Designing a minibinder against a PEP-CTERM sorting domain-containing protein

An arginine stands on a strand of the target, a PEP-CTERM sorting domain-containing protein from Glacieibacterium frigidum, offering both a charged tip and a long aliphatic stem. The rest of the site is mostly strands too, and the binder is an 89-residue miniprotein. Nothing here has been assayed; every structure and every effect on binding is a model's prediction.

Target sequence: MSYAPVAYAAAPPRVIGLDGYNAFDPRNAITFSLAYGFTPSPGATRGVTRLHIYSYDRSQIIYDSGFVAPDTLDFTVPALTARFGENLGVLVSFDNLVEGTGGLLGLPTTARFSMLTGGIIFAGVPEPMTWAMLVVGFGAVGVAVRRRYVPT

Starting binder: EDVKELLKEIIEEFEEEMGEDEIKVIVVSDVNEDGKEVSINFYVYGEDDEEEVEEKITLKLFEIMRKLAEKGAKLFRFKIFLITNKKAQ

This is the structural model for those sequences.
């Protein structure tokens, strides 16, 4: 069994559809795409990827891909998994697993080296003003935030 | 920094919850100068079921993301080292 320092994935996951301006209509299925997968570390017995979505409004995980292959790039979340108006968290992990029997005491031992990226998304139908606020909020937040931080 | 103070509070709460399950948690955190990107490393050692421990950690990560997003964080990176022995059945 090995816990080599390079057992983490070489880079964190990058979610193409999670760039801070994403809002989606929860009545439709949505696919989250990764920019890249990963190659399992030489010391790992296997590599896996996993995506979770959490609803802050319901305080529960509402989607769990389970473990999938490390080269998996697309995760399709079924329609109506999220509800209109929900704030959601998304987490994607690249996991290297070192699985085996015969650790120091002969007990089954698992070591997991996870590298994760997370973000916040909104389940709602963007209106023209909502799209402007999302773009301003994530792409041009400085303009709106600067007005609020510079009192009149 | 507000983010670091919040992280300290979260870590203490998590260690208290997990310590009852004979789990030792070591957390190392880093926040960039803009406060927009947060990196948190968890080193978790225990004899509890790996899946149960992973679930608790995952739920805590979502809580951390919400709290830090309220402080302006937008990008969240986590590294987790988890090592457990499976309990005898």
């Amino acid at each position: 069994m090995s816990y080599a320092p390079v057992a983490y994935a070489a880079a964190p996951p990058r979610v193409i559809g999670l760039d801070g301006y994403n809002a989606f209509d929860p009545r439709n299925a949505i696919t989250f795409s990764l920019a890249y997968g990963f190659t399992p570390s030489p010391g790992a017995t296997r590599g896996v990827t996993r995506l979770h979505i959490y609803s802050y409004d319901r305080s529960q995980i509402i989607y769990d891909s389970g473990f999938v292959a490390p080269d998996t790039l697309d995760f399709t979340v079924p329609a109506l998994t999220a509800r209109f108006g929900e704030n959601l968290g998304v987490l994607v992990s690249f996991d290297n697993l070192v699985e085996g029997t015969g650790g120091l005491l002969g007990l089954p031992t698992t070591a997991r080296f996870s590298m994760l990226t997370g973000g916040i998304i909104f389940a709602g139908v963007p209106e023209p003003m909502t799209w402007a606020m999302l773009v301003v909020g994530f792409g041009a937040v400085g303009v709106a935030v600067r007005r609020r931080y510079v009192p009149t | 920094e507000d983010v670091k103070e919040l992280l300290k509070e979260i870590i203490e709460e998590f260690e208290e919850e997990m310590g009852e399950d004979e789990i030792k948690v070591i957390v190392v955190s880093d926040v960039n100068e803009d406060g927009k990107e947060v990196s948190i490393n968890f080193y978790v050692y225990g004899e509890d079921d790996e899946e149960e421990v992973e679930e608790k950690i995952t739920l805590k990560l979502f809580e951390i993301m919400r709290k830090l997003a309220e402080k302006g964080a937008k990008l969240f990176r986590f590294k987790i080292f988890l090592i457990t022995n499976k309990k005898a059945q």

The binder lays its second helix across the site and pairs its third strand with the target's backbone. Below, target residues are always labelled as such, and all others are the binder's. Each step edits the parent sequence, meaning the best design so far.

Step 1 makes E50Q, R66K and N85T, and predicted binding comes out about level with the parent sequence, which stays. On the helix, Gln50 trades a salt bridge to target Arg112 for a hydrogen bond to the backbone of target Thr110, perhaps an even exchange. Lys66 still rests on target Tyr56, and Thr85 keeps the asparagine's contacts on the strand.

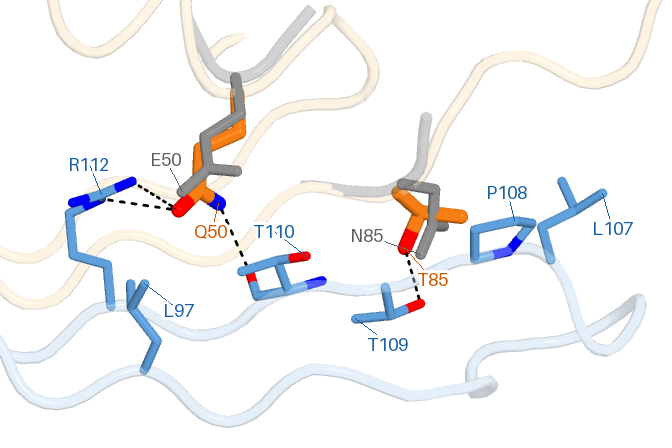
E50Q and N85T near target Thr109, Thr110 and Arg112, with old side chains gray, new ones orange and target residues blue. Each close-up shows one of several predicted models, with close polar atoms joined by dashes; the text goes by what most predictions agree on, which may be fewer bonds.

With E54F, T58I and L82E in step 2, the binder is predicted to hold about as tightly, and nothing is kept. Phe54 gives up a salt bridge to target Arg50 to lie against target Arg112 and Ser114, while Glu51 and Glu55 pick up that bridge. Ile58 reaches target Leu91, and Glu82 keeps its backbone pairing. The added contacts bring no evident net gain.

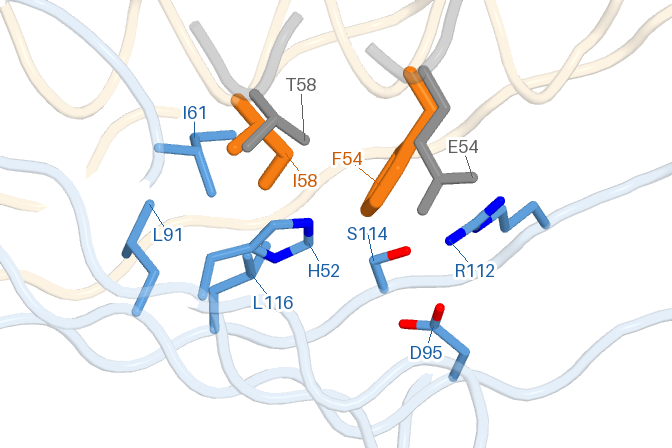
E54F and T58I among target His52, Leu91, Arg112 and Ser114.

All told, the L59M, L61Q and F78D variant of step 3 is predicted to bind far more weakly and is dropped. Leu61 on the helix and Phe78 on the strand cover target Leu91, but their polar replacements find no lasting partner. The pose changes, taking Met59 from target Tyr54 and Ile61 to target Ala4 and Pro5. Polar groups probably cost too much to bury on this hydrophobic patch.

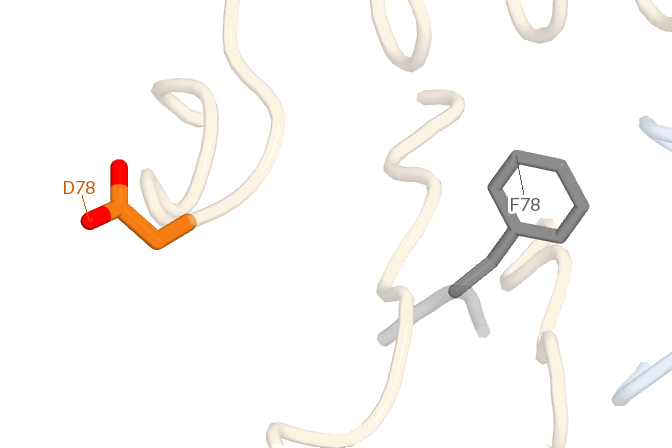
F78D, with the old binder laid onto the new pose.

With E54F and F78I in step 4, the modelled complex seems more tightly bound, and both edits enter the parent sequence. Phe54 again exchanges its salt bridge for contact with target Arg112 and Ser114, and a flat ring suits an arginine's side. Ile78, a good strand former, leaves target Leu91 but holds target Leu116. Neither edit is tested alone, so the credit cannot be divided.

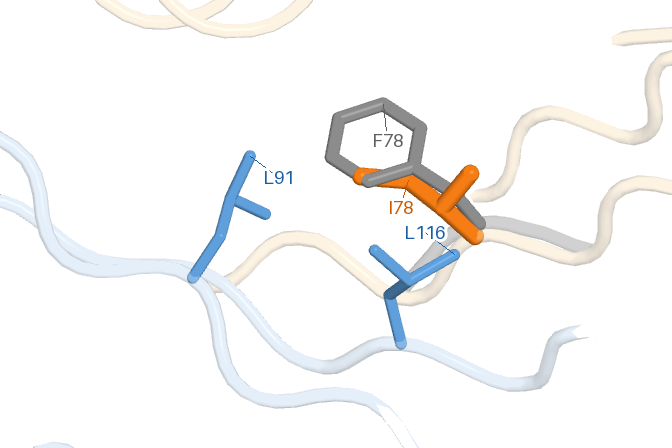
F78I beside target Leu91 and Leu116.

Step 5 tries E51N and F76V, which the prediction places below the parent sequence. Asn51 gains a hydrogen bond from the helix to target Arg112. In the loop, Val76 keeps its backbone bond to target Gly118 but loses the ring's packing there, a loss that may outweigh the gain.

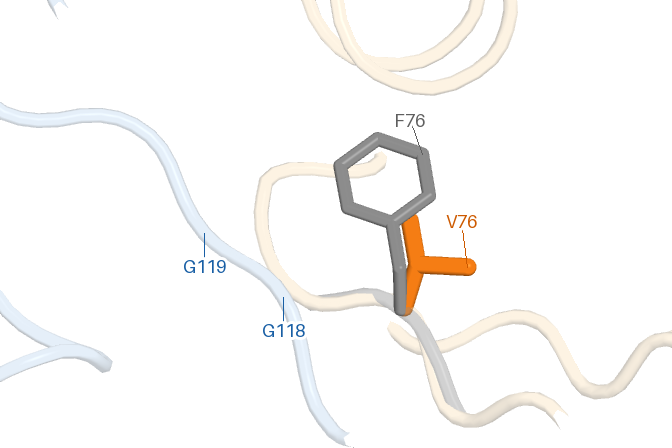
F76V beside target Gly118 and Gly119.

With I78F, I80V and F81A in step 6, the binder is expected to bind less tightly. Phe78 regains target Leu91, but Val80 no longer reaches target Leu116, and Ala81 offers target Phe113 only a methyl group. The backbone bonds survive, which suggests that the strand also needs side-chain bulk.

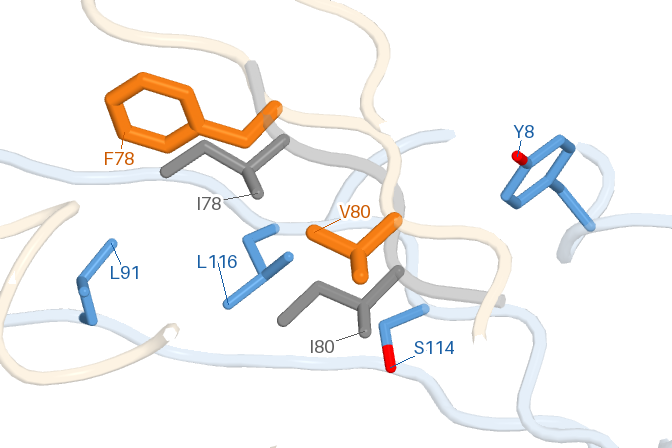
I78F and I80V near target Leu91, Ser114 and Leu116.

The E50D and E55M variant of step 7 is predicted to bind more strongly and becomes the parent sequence. Asp50 preserves the contacts with target Thr110 and Arg112. Where Glu55 has no stable partner, flexible Met55 settles against target His52, and Glu51 now forms salt bridges with target Arg50 and Arg112. The helix may profit from either the packing or the charge pairing.

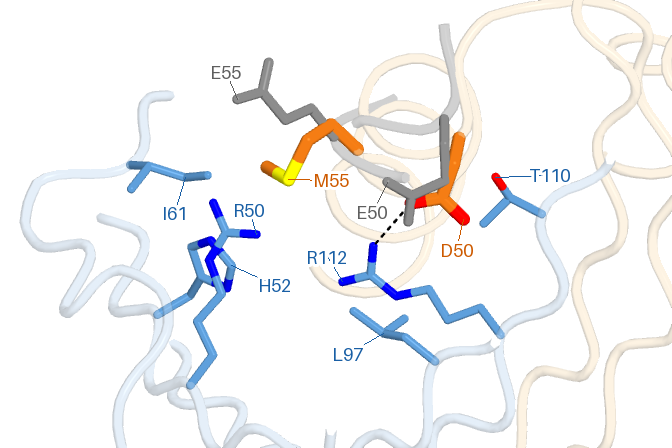
E50D and E55M with target Arg50, His52, Thr110 and Arg112.

With F54E, R66F and F81L in step 8, the computed complex seems more loosely bound. Glu54 keeps target Arg112 but loses target Ser114, Phe66 touches target Tyr56 and Asn87, and Leu81 still meets target Phe113. Phe76 also lets go of target Gly118. Removing the rings at 54 and 81 is a plausible cause, though not an isolated one.

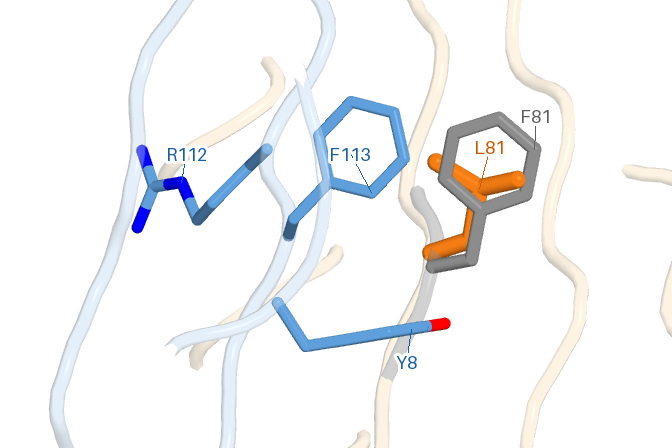
F81L among target Tyr8, Arg112 and Phe113.

Step 9 makes F42Y and L75G, and predicted binding falls far below that of the parent sequence. Phe42, on the second strand, and Leu75, in a loop, only graze the target, so contacts do not explain this. Glycine might loosen the approach to the pairing strand, or the new hydroxyl might disturb the fold.

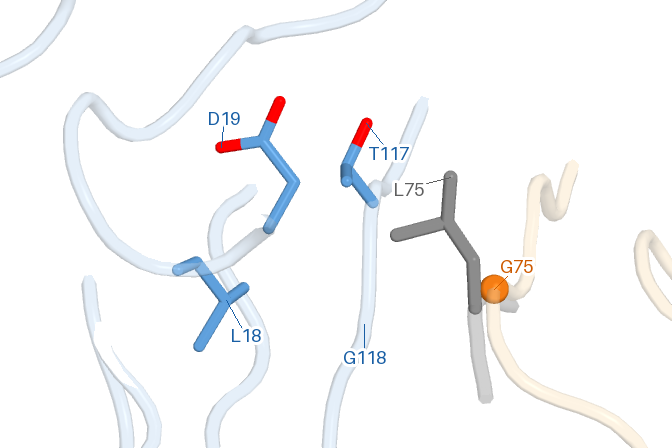
L75G near target Asp19, Thr117 and Gly118.

With F54I, R66L and F81G in step 10, the binder is predicted to grip less tightly. Leu66 stays on target Tyr56, but Ile54 misses target Ser114, and Gly81 has no side chain to set against target Phe113. Lost packing and glycine's poor fit in strands could both contribute.

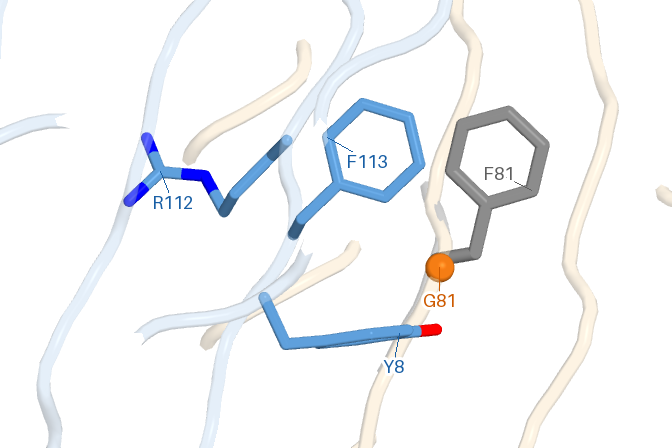
F81G among target Tyr8, Arg112 and Phe113.

Overall, the F62M and E63W variant of step 11 is computed to bind much the same, and the parent sequence stands. Met62 covers most of the ring's footprint, including target His52, Tyr54 and Leu91, though not target Val90. Trp63 merely brushes target Tyr56 from a previously idle helix position. A flexible nonpolar chain seems an adequate substitute at 62.

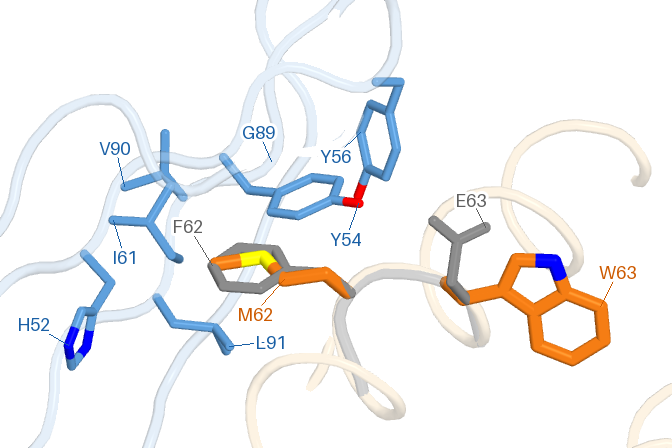
F62M and E63W with target His52, Tyr54, Tyr56 and Leu91.

With F81W and L82R in step 12, the modelled complex seems looser. Trp81 keeps target Phe113 but loses the backbone hydrogen bond to target Tyr8, and helix contacts with target Thr110 and His52 lapse. Arg82 remains paired with target Arg112, so neighboring positive charges may be the trouble, as may the larger ring.

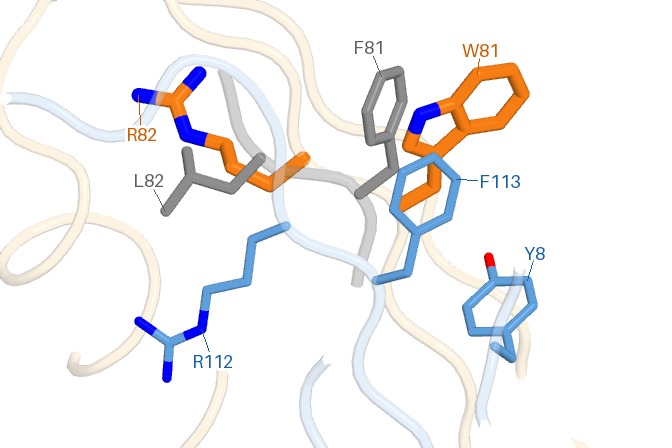
F81W and L82R beside target Tyr8, Arg112 and Phe113.

Step 13 tests F62Y and L82F, which the prediction ranks below the parent sequence. Tyr62 adds hydrogen bonds to target His52 and Leu91, and Phe82 keeps the strand pairing. However, Asp50 loses target Thr110 and Arg112, and Met55 leaves target His52. A buried hydroxyl must shed its water, a cost the new bonds may not repay.

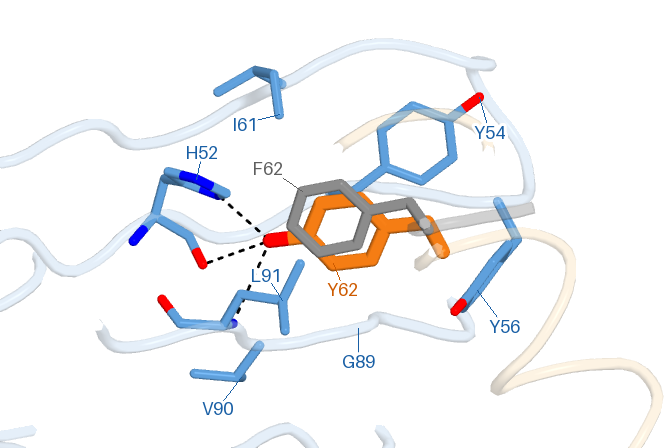
F62Y among target His52, Tyr54, Tyr56 and Leu91.

With R66F, N85E and K86A in step 14, the binder is predicted to bind more tightly, and all three edits are carried forward. Phe66 replaces arginine with an aromatic ring against target Tyr56. Glu85 gives up target Leu107, while Ala86, in the following loop, turns a glancing contact with target Pro108 into packing and a backbone hydrogen bond. Ile83 gains target Ala111, though Glu51, Phe54 and Phe76 each lose some contact. The benefit belongs to the set, especially as R66F also appears in the weaker step 8.

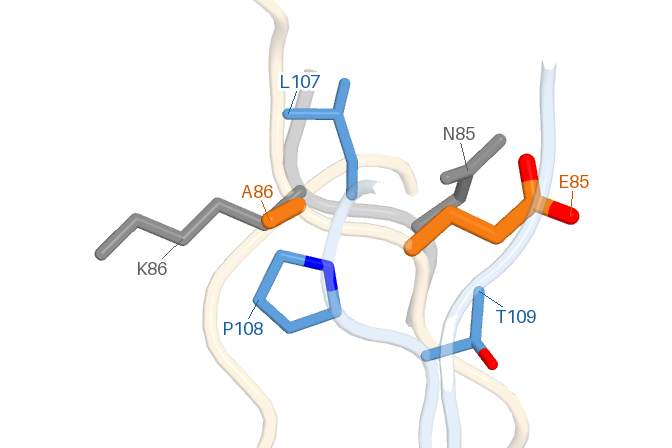
N85E and K86A beside target Leu107, Pro108 and Thr109.

All told, the F66D and I78L variant of step 15 is expected to bind more weakly. Both positions keep their partners, target Tyr56 and Leu116, so contacts explain little, although Ile83 slips off target Ala111. A small, charged aspartate probably suits the tyrosine less well, and leucine favors strands less than isoleucine does.

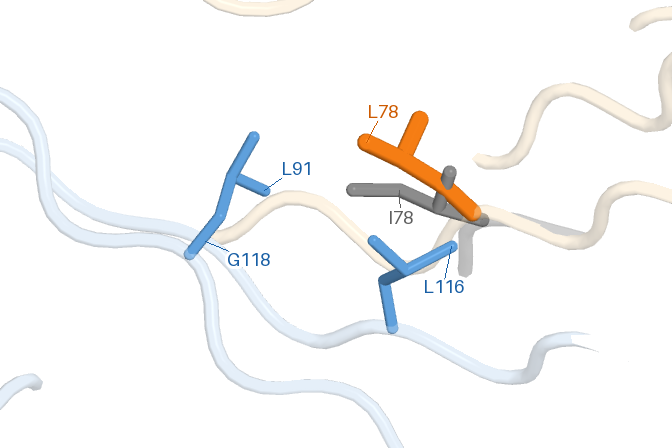
I78L near target Leu91, Leu116 and Gly118.

With F62Y and A69M in step 16, the predicted complex seems more loosely bound. Met69 reaches target Ile120, which alanine only skims, and Tyr62 makes the same extra hydrogen bonds as before. Met55 again loses target His52, hinting that the hydroxyl unsettles its surroundings.

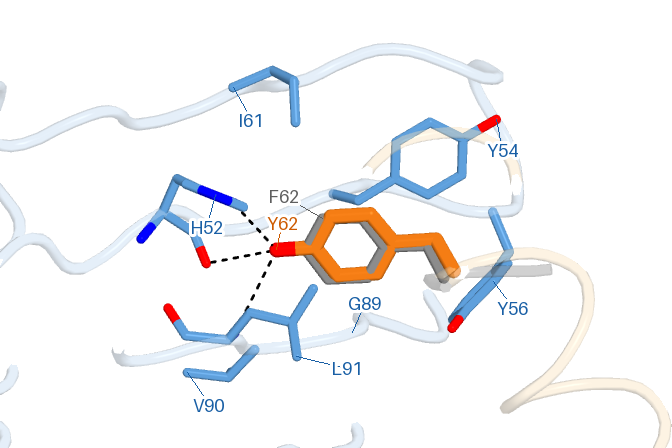
F62Y with target His52, Tyr54, Ile61 and Leu91.

Step 17 makes E51D and I80E, and the prediction puts the variant far below the parent sequence. In the parent, Glu51 pairs with target Arg50, and Ile80 lies against target Ser114 and Leu116. The variant cannot be placed reliably, so its contacts are unknown, but burying a charge in the middle of the paired strand is a likely cause.

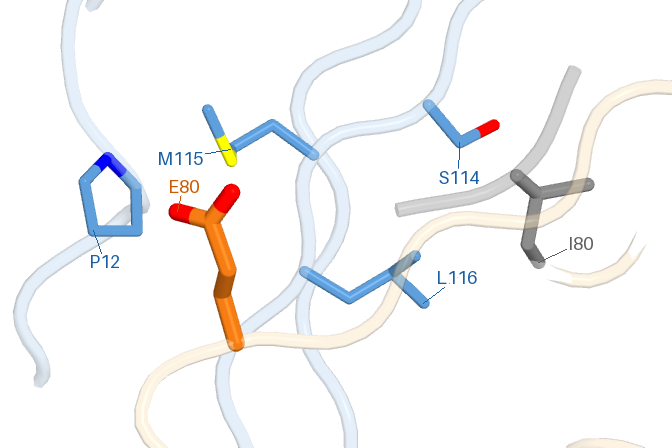
I80E near target Ser114, Met115 and Leu116, with the variant laid onto the earlier design's pose.

The best design is that of step 14, predicted to bind far better than the start. It carries E50D, E54F, E55M, R66F, F78I, N85E and K86A.

Final binder: EDVKELLKEIIEEFEEEMGEDEIKVIVVSDVNEDGKEVSINFYVYGEDDDEEVFMKITLKLFEIMFKLAEKGAKLFRIKIFLITEAKAQ

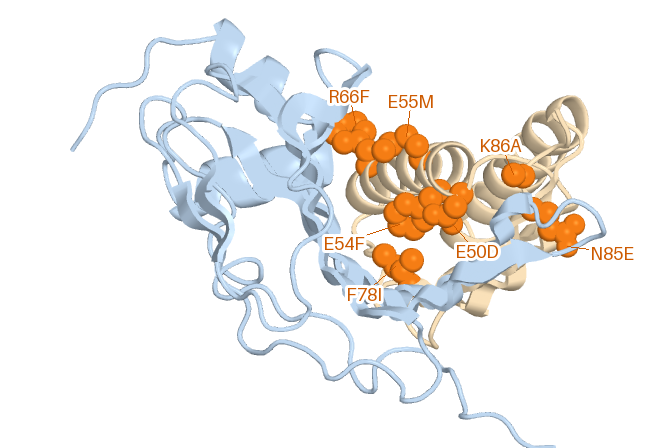
The final complex, with the target pale blue, the binder pale orange and side chains that differ from the start as orange spheres.

For this target, the predictions favor a binder that pairs its backbone with target Pro108 through Leu116, using alternate positions from 78 to 86. The preferred strand has isoleucine at 78 and 80 and phenylalanine at 81, followed by alanine at 86. On the helix, they favor acids at 50 and 51 for the target's arginines, Phe54 against target Arg112, and Phe66 against target Tyr56. Between these, nonpolar Met55, Leu59, Leu61, Phe62 and Met65 cover the patch around target His52, Tyr54 and Leu91, with methionine apparently tolerated at 62.

Because the edits come in groups, what to avoid is an inference. The largest predicted losses accompany an acid at 78 or 80, or glycine at 75 together with tyrosine at 42. Tyrosine at 62 and every replacement tried for Phe81 also appear only in variants predicted to be weaker.